# Antibody swaps against a Helicobacter FeoA-like protein

The target, a ferrous iron transporter FeoA-like domain-containing protein from Helicobacter: MKLDTCEYNRSYKVTAINLEDIVAKERLASLGIVIGALITSLQTSAKKATISVQVHQTIIALRSEEARQIEVEPM

The starting antibody Fv: VH: QVQLQESGPGLVKPSETLSLTCTVSGFSDDINVWSWIRQPPGKGLEWIGYIFSTGSSDFHSPLKSRVTISVDTSKNQFSLKLSSVTAADTAVYYCAKVTIEIRPSSVGTIYFGYWGQGTLVTVSS VL: DIQMTQSPSSLSASVGDRVTITCRASENVYNNLAWYQQKQGKAPKLLLYAADKLEDGVPSRFSGSGSGTDYTLTISSLQPEDFATYFCQHFLQTPWTFGQGTKLEIK

Predicted structure:
């Protein structure tokens, strides 16, 4: 399933990162968003353009188009 | 346009529970995250914790066992409870709105853009 | 936990001086850093976010710079209303700790 469709406050494991933009992919990796990482979906913005997630103790804001390219599975 | 106001008792007895409410007015279409911060008289700022309107929260570790932050979106309020207080919990307590913005080359930008005026809570017999 | 250490702890300066305050993080915070001004008896006021972005309504004499673990707040020409305590804060991971503050006093 895609990261932008996850339930709030539930943990998911990243199974694929399908971004073509190398800079964006490296940015996500530096933040801890890699295959095997545990992510919790926290909230979407009012216009649903932005998704906040937690990786360990870090809150990360993602664009919805980025989140759609990240595949996850429920824990 | 966003405004925050702390309210609650200014005096709390040792071992009792400190209870504060922050009332929020004016809204933005940002993600709704709120935080409590405190400042002992004449000292620095200490982050207490945050809460998302979806219920997700985190706290400063030394306070975690004593602190509860909750949100009531129907009343545009969020609250702080701190149990088993001592004189060390005497401080000015601030509520703040957390702003989260996306930046092209970073983790998204977080800051406390809006603060309440602060309320002094004294822990004394 | 990431510790934030401000330097100096206090500073005396004259109107018109250039003032520099530093904030050192115990590890890289990737520009996830804000600066606040606090006047006596008032709430902190946001000056800068993302290390170098000026909040709307803040005078342009305030600027921020730095990267990694070392960040700097600069006031290019000190004004009478700038005498206050200044705090940095990081937002990379919880806890979102503050520096201990820098008190800027009139000389």
């Amino acid at each position: 399933m895609k990261l932008d469709t996850c339930e709030y406050n539930r943990s998911y494991k990243v199974t694929a990162i399908n971004l073509e933009d190398i800079v964006a992919k490296e940015r996500l990796a530096s933040l801890g968003i890699v295959i095997g990482a545990l992510i919790t979906s926290l909230q979407t913005s009012a216009k649903k353009a932005t998704i906040s997630v937690q990786v360990h103790q870090t809150i990360i804001a993602l664009r919805s188009e980025e989140a759609r390219q990240i595949e996850v599975e429920p824990m | 346009q966003v405004q925050l106001q702390e309210s609650g008792p200014g005096l709390v007895k040792p071992s009792e529970t400190l209870s504060l409410t922050c009332t929020v007015s004016g809204f933005s279409d940002d993600i709704n995250v709120w935080s409590w911060i405190r400042q002992p008289p004449g000292k620095g700022l200490e982050w207490i914790g945050y809460i998302f309107s979806t219920g997700s929260s985190d706290f400063h570790s030394p306070l975690k066992s004593r602190v509860t932050i909750s949100v009531d979106t129907s009343k545009n309020q969020f609250s702080l409870k701190l149990s088993s207080v001592t004189a060390a919990d005497t401080a000015v307590y601030y509520c703040a709105k957390v702003t989260i913005e996306i930046r092209p080359s970073s983790v998204g930008t977080i800051y406390f853009g809006y603060w309440g005026q602060g309320t002094l809570v004294t822990v004394s017999s | 936990d990431i510790q934030m250490t401000q330097s100096p702890s206090s500073l005396s300066a004259s109107v018109g001086d250039r003032v520099t305050i530093t904030c050192r993080a115990s590890e890289n915070v990737y520009n996830n850093l804000a600066w606040y001004q606090q006047k006596q008896g008032k709430a902190p006021k946001l000056l800068l976010y993302a290390a170098d972005k000026l909040e709307d309504g803040v005078p342009s004499r305030f600027s921020g710079s730095g990267s990694g673990t070392d960040y700097t707040l600069t006031i290019s020409s000190l004004q009478p209303e700038d005498f206050a305590t200044y705090f940095c804060q990081h937002f990379l991971q919880t806890p979102w700790t503050f520096g201990q503050g820098t008190k800027l006093e009139i000389k």

The site covers strand residues Leu42, Gln43 and Thr58 to Arg63, loop residues such as Tyr8 and Gln57, and helical Arg27, Leu31 and Glu66. Antibody residues are marked HC (heavy chain) or LC (light chain) and numbered sequentially along each chain; unmarked residues are the target's. All structures and outcomes here are computed predictions, untested by experiment. Each mutant is compared with the parent sequence, meaning the best design so far.

## CDR-H3 and the rim of the site

The first swap is HC Arg103Tyr in CDR-H3, where arginine only grazes Arg63. The prediction is essentially unchanged, so the parent sequence stays. Tyrosine rests against Arg27, Leu62 and Glu66 and makes backbone hydrogen bonds with Ala61 and Arg63, but these extra contacts bring no clear gain.

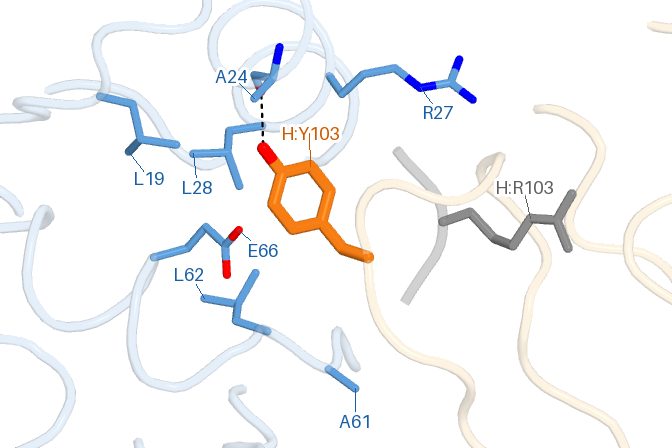
HC Arg103Tyr near Arg27, Leu62 and Glu66, with the old side chain gray, the new one orange and target residues blue. Here and below, any dashes link polar atoms that lie close in one sampled model; the text counts only contacts that most of the models share.

Next, HC Ser56Ala in CDR-H2 comes with LC Gln93Arg in CDR-L3. The serine brushes Asn9, Leu42 and Gln54, while the glutamine lies against Gln57. This mutant comes out ahead in the prediction and becomes the parent sequence. The new residues touch much the same partners, so the contacts neither explain the gain nor single out a swap.

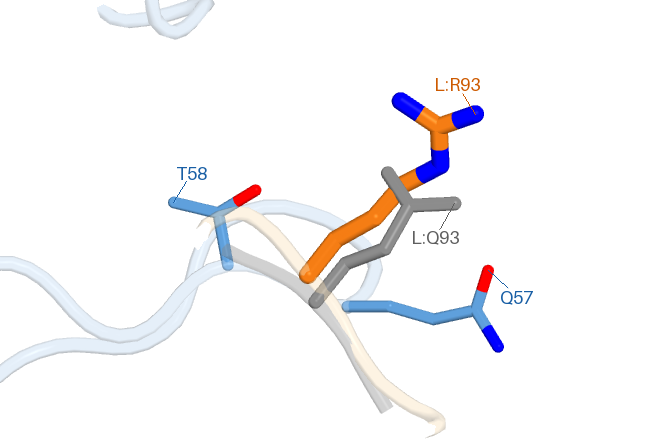
LC Gln93Arg beside Gln57 and Thr58.

HC Ser53Leu replaces a CDR-H2 serine that currently just skims Gln43. The modelled interaction holds level, and the swap is dropped. Leucine also only skims Gln43, apparently finding nothing to bury its larger side chain against.

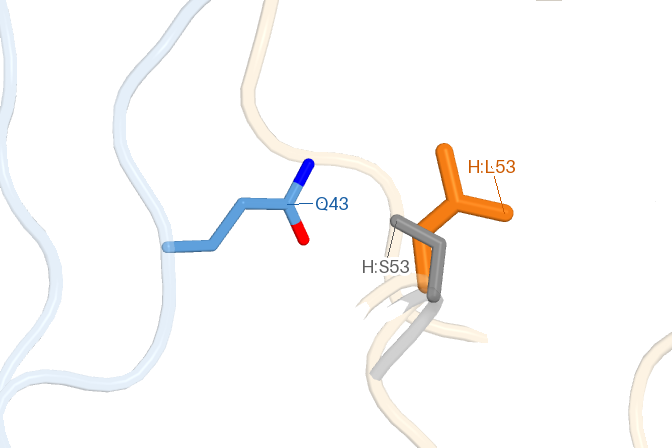
HC Ser53Leu next to Gln43.

HC Ile102Arg changes a CDR-H3 residue that sits against Thr50 and Arg63. The modelled interaction gets stronger, and the arginine is carried forward. It hydrogen-bonds to the Ala61 backbone, lies along Ala61, Leu62 and Arg63, and forms a salt bridge with Glu66. A long side chain with a polar tip probably suits this patch because it can both pack and donate hydrogen bonds.

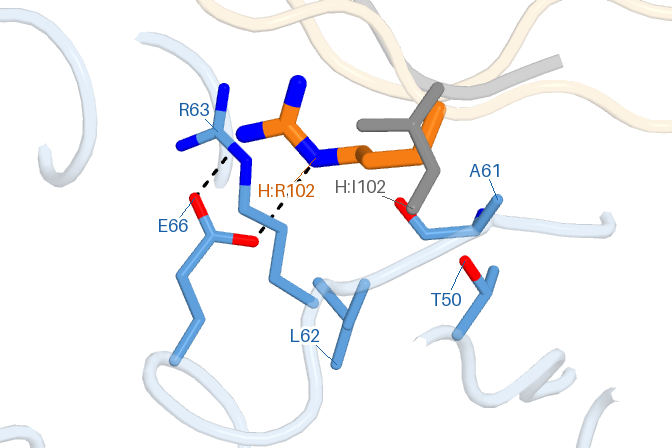
HC Ile102Arg among Thr50, Ala61, Arg63 and Glu66.

## The strands around Gln43 and Ile59

HC Val33Phe in CDR-H1 is paired with HC Thr54Ser in CDR-H2. The valine has no steady target contact; the threonine leans on Tyr8 and Gln43 and hydrogen-bonds with Asn9 and the Leu42 backbone. The pair falls far behind in the prediction and is discarded. Phenylalanine reaches Ile59, while serine keeps Tyr8 and Leu42 but loses Asn9 and Gln43. The ring may crowd the interface, though either swap could be responsible.

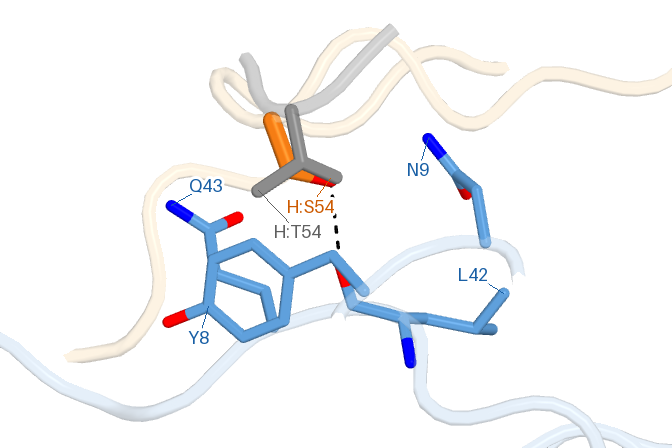
HC Thr54Ser with Tyr8, Asn9, Leu42 and Gln43.

HC Thr54Ser returns alongside HC Val107Leu and HC Gly108Ala in CDR-H3. The threonine has the contacts just described, the valine nestles among Arg27, Leu28, Leu31 and Ile60, and the glycine grazes Ala61. Here the modelled interaction strengthens, and all three swaps enter the parent sequence. Serine keeps the Leu42 bond and adds one from its backbone to Gln43, while leucine touches the target only lightly. Alanine settles against Ile59 and pairs backbones with it, plausibly anchoring the loop. Since serine is tolerated here, suspicion for the previous loss shifts toward HC Phe33.

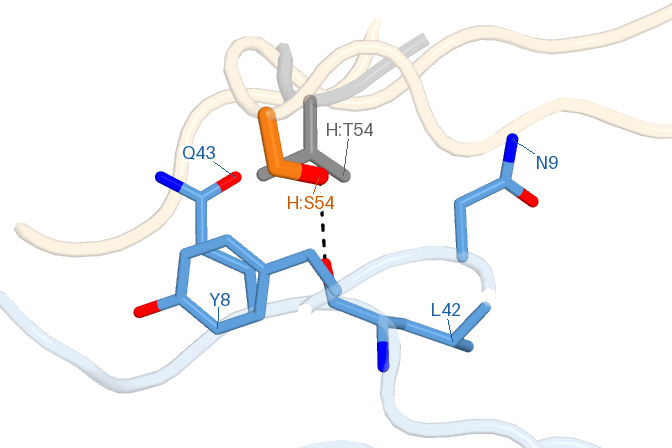
HC Thr54Ser, in the triple mutant, beside Tyr8, Asn9, Leu42 and Gln43.

HC Ala108Gly alone removes the methyl group from the residue paired with Ile59. The modelled interaction gets much weaker, so alanine stays. Glycine loses both the packing and the backbone bond, and HC Ser53 and HC Ser54 lose their bonds to Gln43. Alanine's more restricted backbone probably holds the loop in register with the target strand.

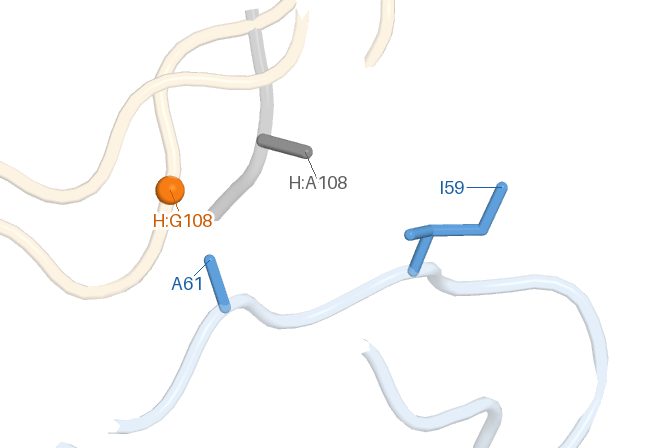
HC Ala108Gly near Ile59 and Ala61.

## HC 102 and the surrounding loops

HC Ala56Ser is combined with HC Arg102Glu. The alanine now rests on Asn9 and Leu42. The arginine bonds to the Ala61 backbone and lies against Ala61 and Arg63, close to the like charges of Arg27 and Arg63. The mutant comes out behind in the prediction and is not kept. Serine adds a bond to the Leu42 backbone, and glutamate bonds to Thr50 and Ser52 but gives up the Ala61 bond. That bond may matter more than relieving charge repulsion, although neither swap is isolated.

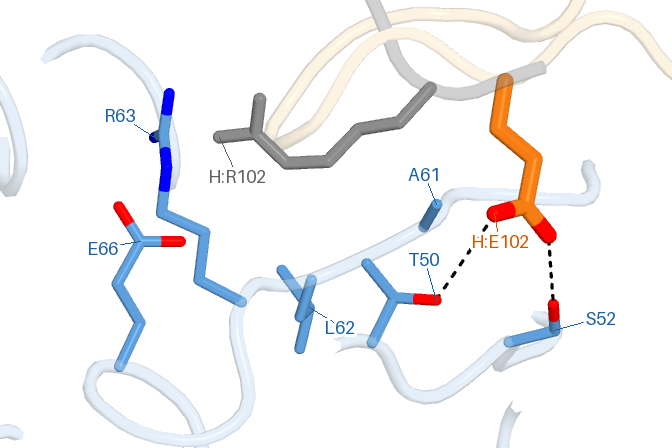
HC Arg102Glu with Thr50, Ser52, Ala61 and Arg63.

HC Arg102Tyr replaces the same arginine, together with HC Ile110Leu, a CDR-H3 position that presses on Ile59. A weaker modelled interaction leaves the parent sequence in place. Tyrosine bonds to Ser52 instead of the Ala61 backbone, and leucine only brushes Ile59. Either lost contact could account for the drop.

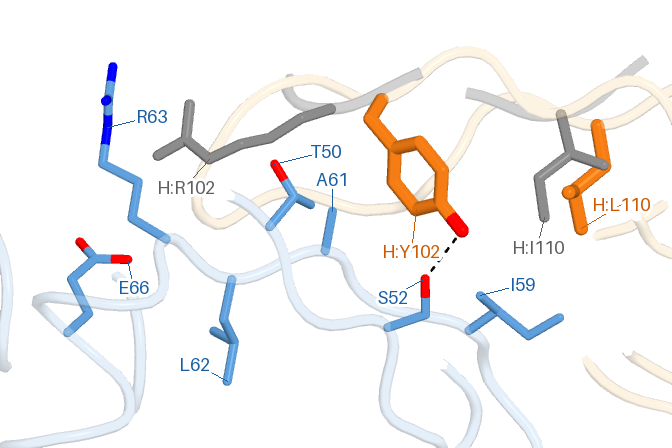
HC Arg102Tyr and HC Ile110Leu near Ser52, Ile59 and Ala61.

HC Ile31His, HC Gly55Tyr and LC Leu92Ser change CDR-H1, CDR-H2 and CDR-L3 together. The isoleucine covers Gln43, Thr44 and Ser45, the glycine skims Asn9, and the leucine's backbone bonds to Thr58. In the prediction this mutant lands far behind, and it is set aside. All three new residues make only glancing contact, and the CDR-H2 bonds to Gln43 disappear. Losing hold in several loops at once is the likely cost.

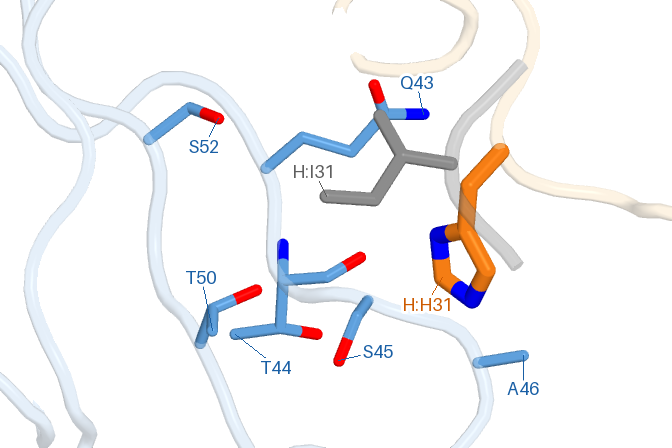
HC Ile31His beside Gln43, Thr44 and Ser45.

Another mutant carries HC Arg102Gly, HC Ser106Ala and LC Arg93Gln. The HC arginine and serine both bond to the Ala61 backbone, and the LC arginine lies on Gln57. The modelled interaction weakens sharply, so none is kept. Alanine and glutamine preserve their predecessors' contacts, whereas glycine hardly reaches Ala61. That makes the missing HC Arg102 side chain the main suspect, without proving it.

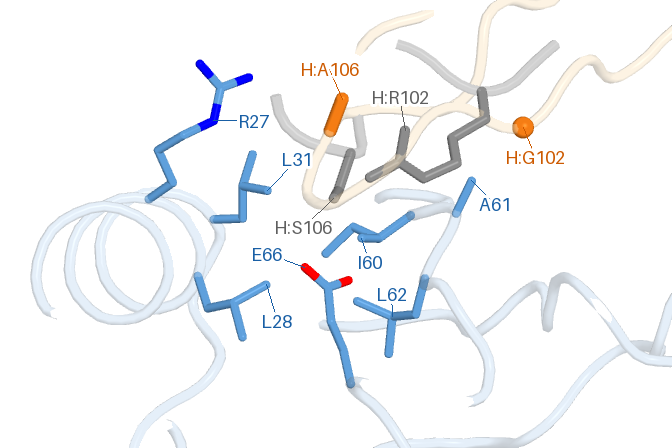
HC Ser106Ala and HC Arg102Gly near Arg27, Ala61 and Glu66.

HC Ala108Gly now comes with LC Leu92Phe, changing residues whose backbones bond to Ile59 and Thr58, respectively. This pair trails the parent sequence by a wide margin in the prediction and is dropped. Phenylalanine keeps the Thr58 bond and adds packing there, but glycine again loses Ile59. The glycine swap caused a large loss by itself, so phenylalanine evidently does not compensate.

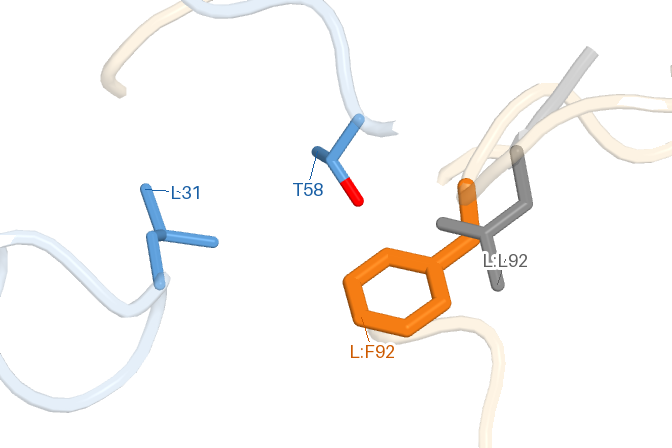
LC Leu92Phe with Leu31 and Thr58.

HC Asp58Asn in CDR-H2 accompanies HC Arg102Glu. The aspartate hydrogen-bonds to Gln54, and the arginine to the Ala61 backbone. The modelled interaction becomes much weaker, and the parent sequence stands. Asparagine retains the Gln54 bond, while glutamate again turns to Thr50 and Ser52. The contacts do not explain why this loss exceeds that of the earlier glutamate mutant.

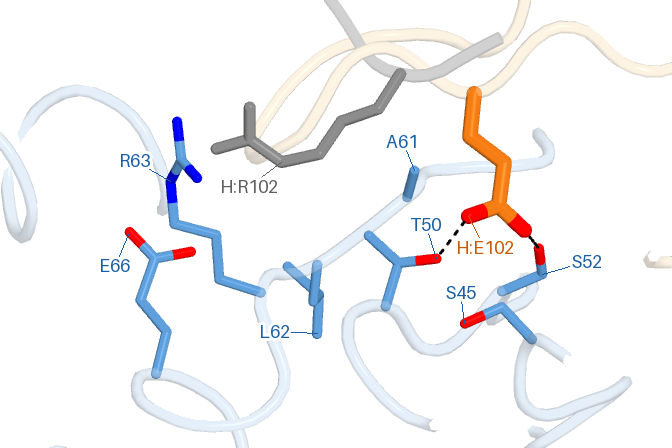
HC Arg102Glu, from the mutant with HC Asp58Asn, near Thr50, Ser52 and Ala61.

## The loops facing Asn9, Ala61 and Ile59

HC Ser57Thr and HC Ser106Gly replace a CDR-H2 serine that grazes Asn9 and a CDR-H3 serine that pairs backbones with Ala61. The prediction puts this mutant ahead, making it the parent sequence. Both contacts persist unchanged. Glycine might ease the loop's turn, but the contacts give no reason to credit either swap.

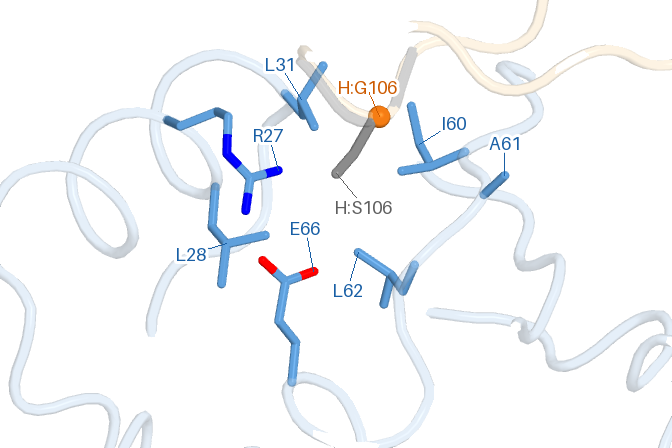
HC Ser106Gly near Arg27, Leu31, Ile60 and Ala61.

HC Ile100Phe changes a CDR-H3 residue nestled against Ile59. The mutant comes out behind in the prediction, so isoleucine remains. Phenylalanine leaves Ile59 and only brushes Ser52, suggesting that a rigid ring fits this space less well than a compact branched side chain.

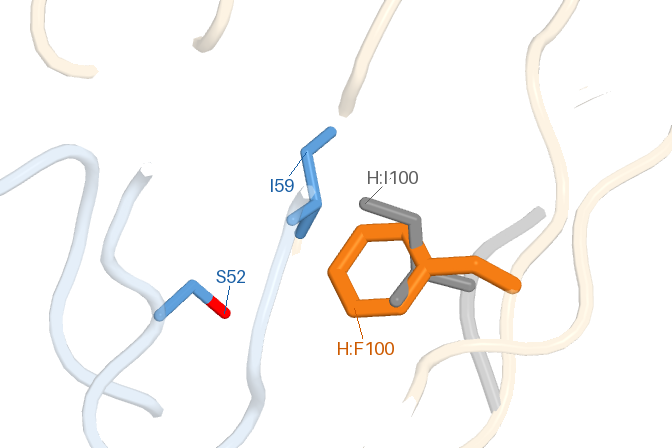
HC Ile100Phe between Ser52 and Ile59.

## What this target wants from a binder

The best design carries HC Thr54Ser, HC Ser56Ala, HC Ser57Thr, HC Ile102Arg, HC Ser106Gly, HC Val107Leu, HC Gly108Ala and LC Gln93Arg. It comes out far ahead of the start in the prediction, with a confidently modelled interface.

Its sequence: VH: QVQLQESGPGLVKPSETLSLTCTVSGFSDDINVWSWIRQPPGKGLEWIGYIFSSGATDFHSPLKSRVTISVDTSKNQFSLKLSSVTAADTAVYYCAKVTIERRPSGLATIYFGYWGQGTLVTVSS VL: DIQMTQSPSSLSASVGDRVTITCRASENVYNNLAWYQQKQGKAPKLLLYAADKLEDGVPSRFSGSGSGTDYTLTISSLQPEDFATYFCQHFLRTPWTFGQGTKLEIK

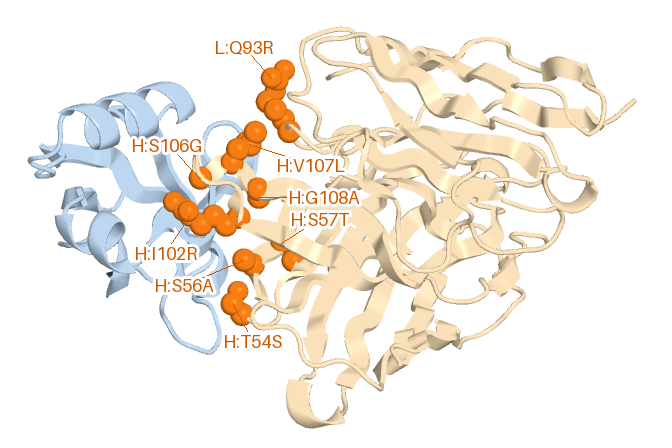
The whole final complex, with the target pale blue, the antibody pale orange and side chains that differ from the start as orange spheres.

The predictions favor backbone hydrogen bonds along the stretch from Gln57 to Ala61, supplied by LC Thr94, LC Leu92, HC Ala108 and HC Gly106. Ile59 is the hydrophobic hub, surrounded by HC Tyr50, HC Phe52, HC Ile100, HC Ala108, HC Ile110 and LC Trp96.

The clearest preferences, each from a single swap, are alanine over glycine at HC 108, isoleucine over phenylalanine at HC 100, and arginine over isoleucine at HC 102. That arginine reaches the Ala61 backbone despite nearby positive charges. With less certainty, the predictions favor small CDR-H2 residues facing Leu42 and Gln43, HC Ile31 against Gln43 and Ser45, and hydrogen bonds to Gln54 from HC Tyr50 and HC Asp58.

They argue against loosening HC 108, adding rings near Ile59 at HC 100 or probably HC 33, and replacing HC Arg102 with glutamate, tyrosine or glycine, though those replacements always came with other swaps. Leucine at HC 53 and tyrosine at HC 103 offer no predicted benefit.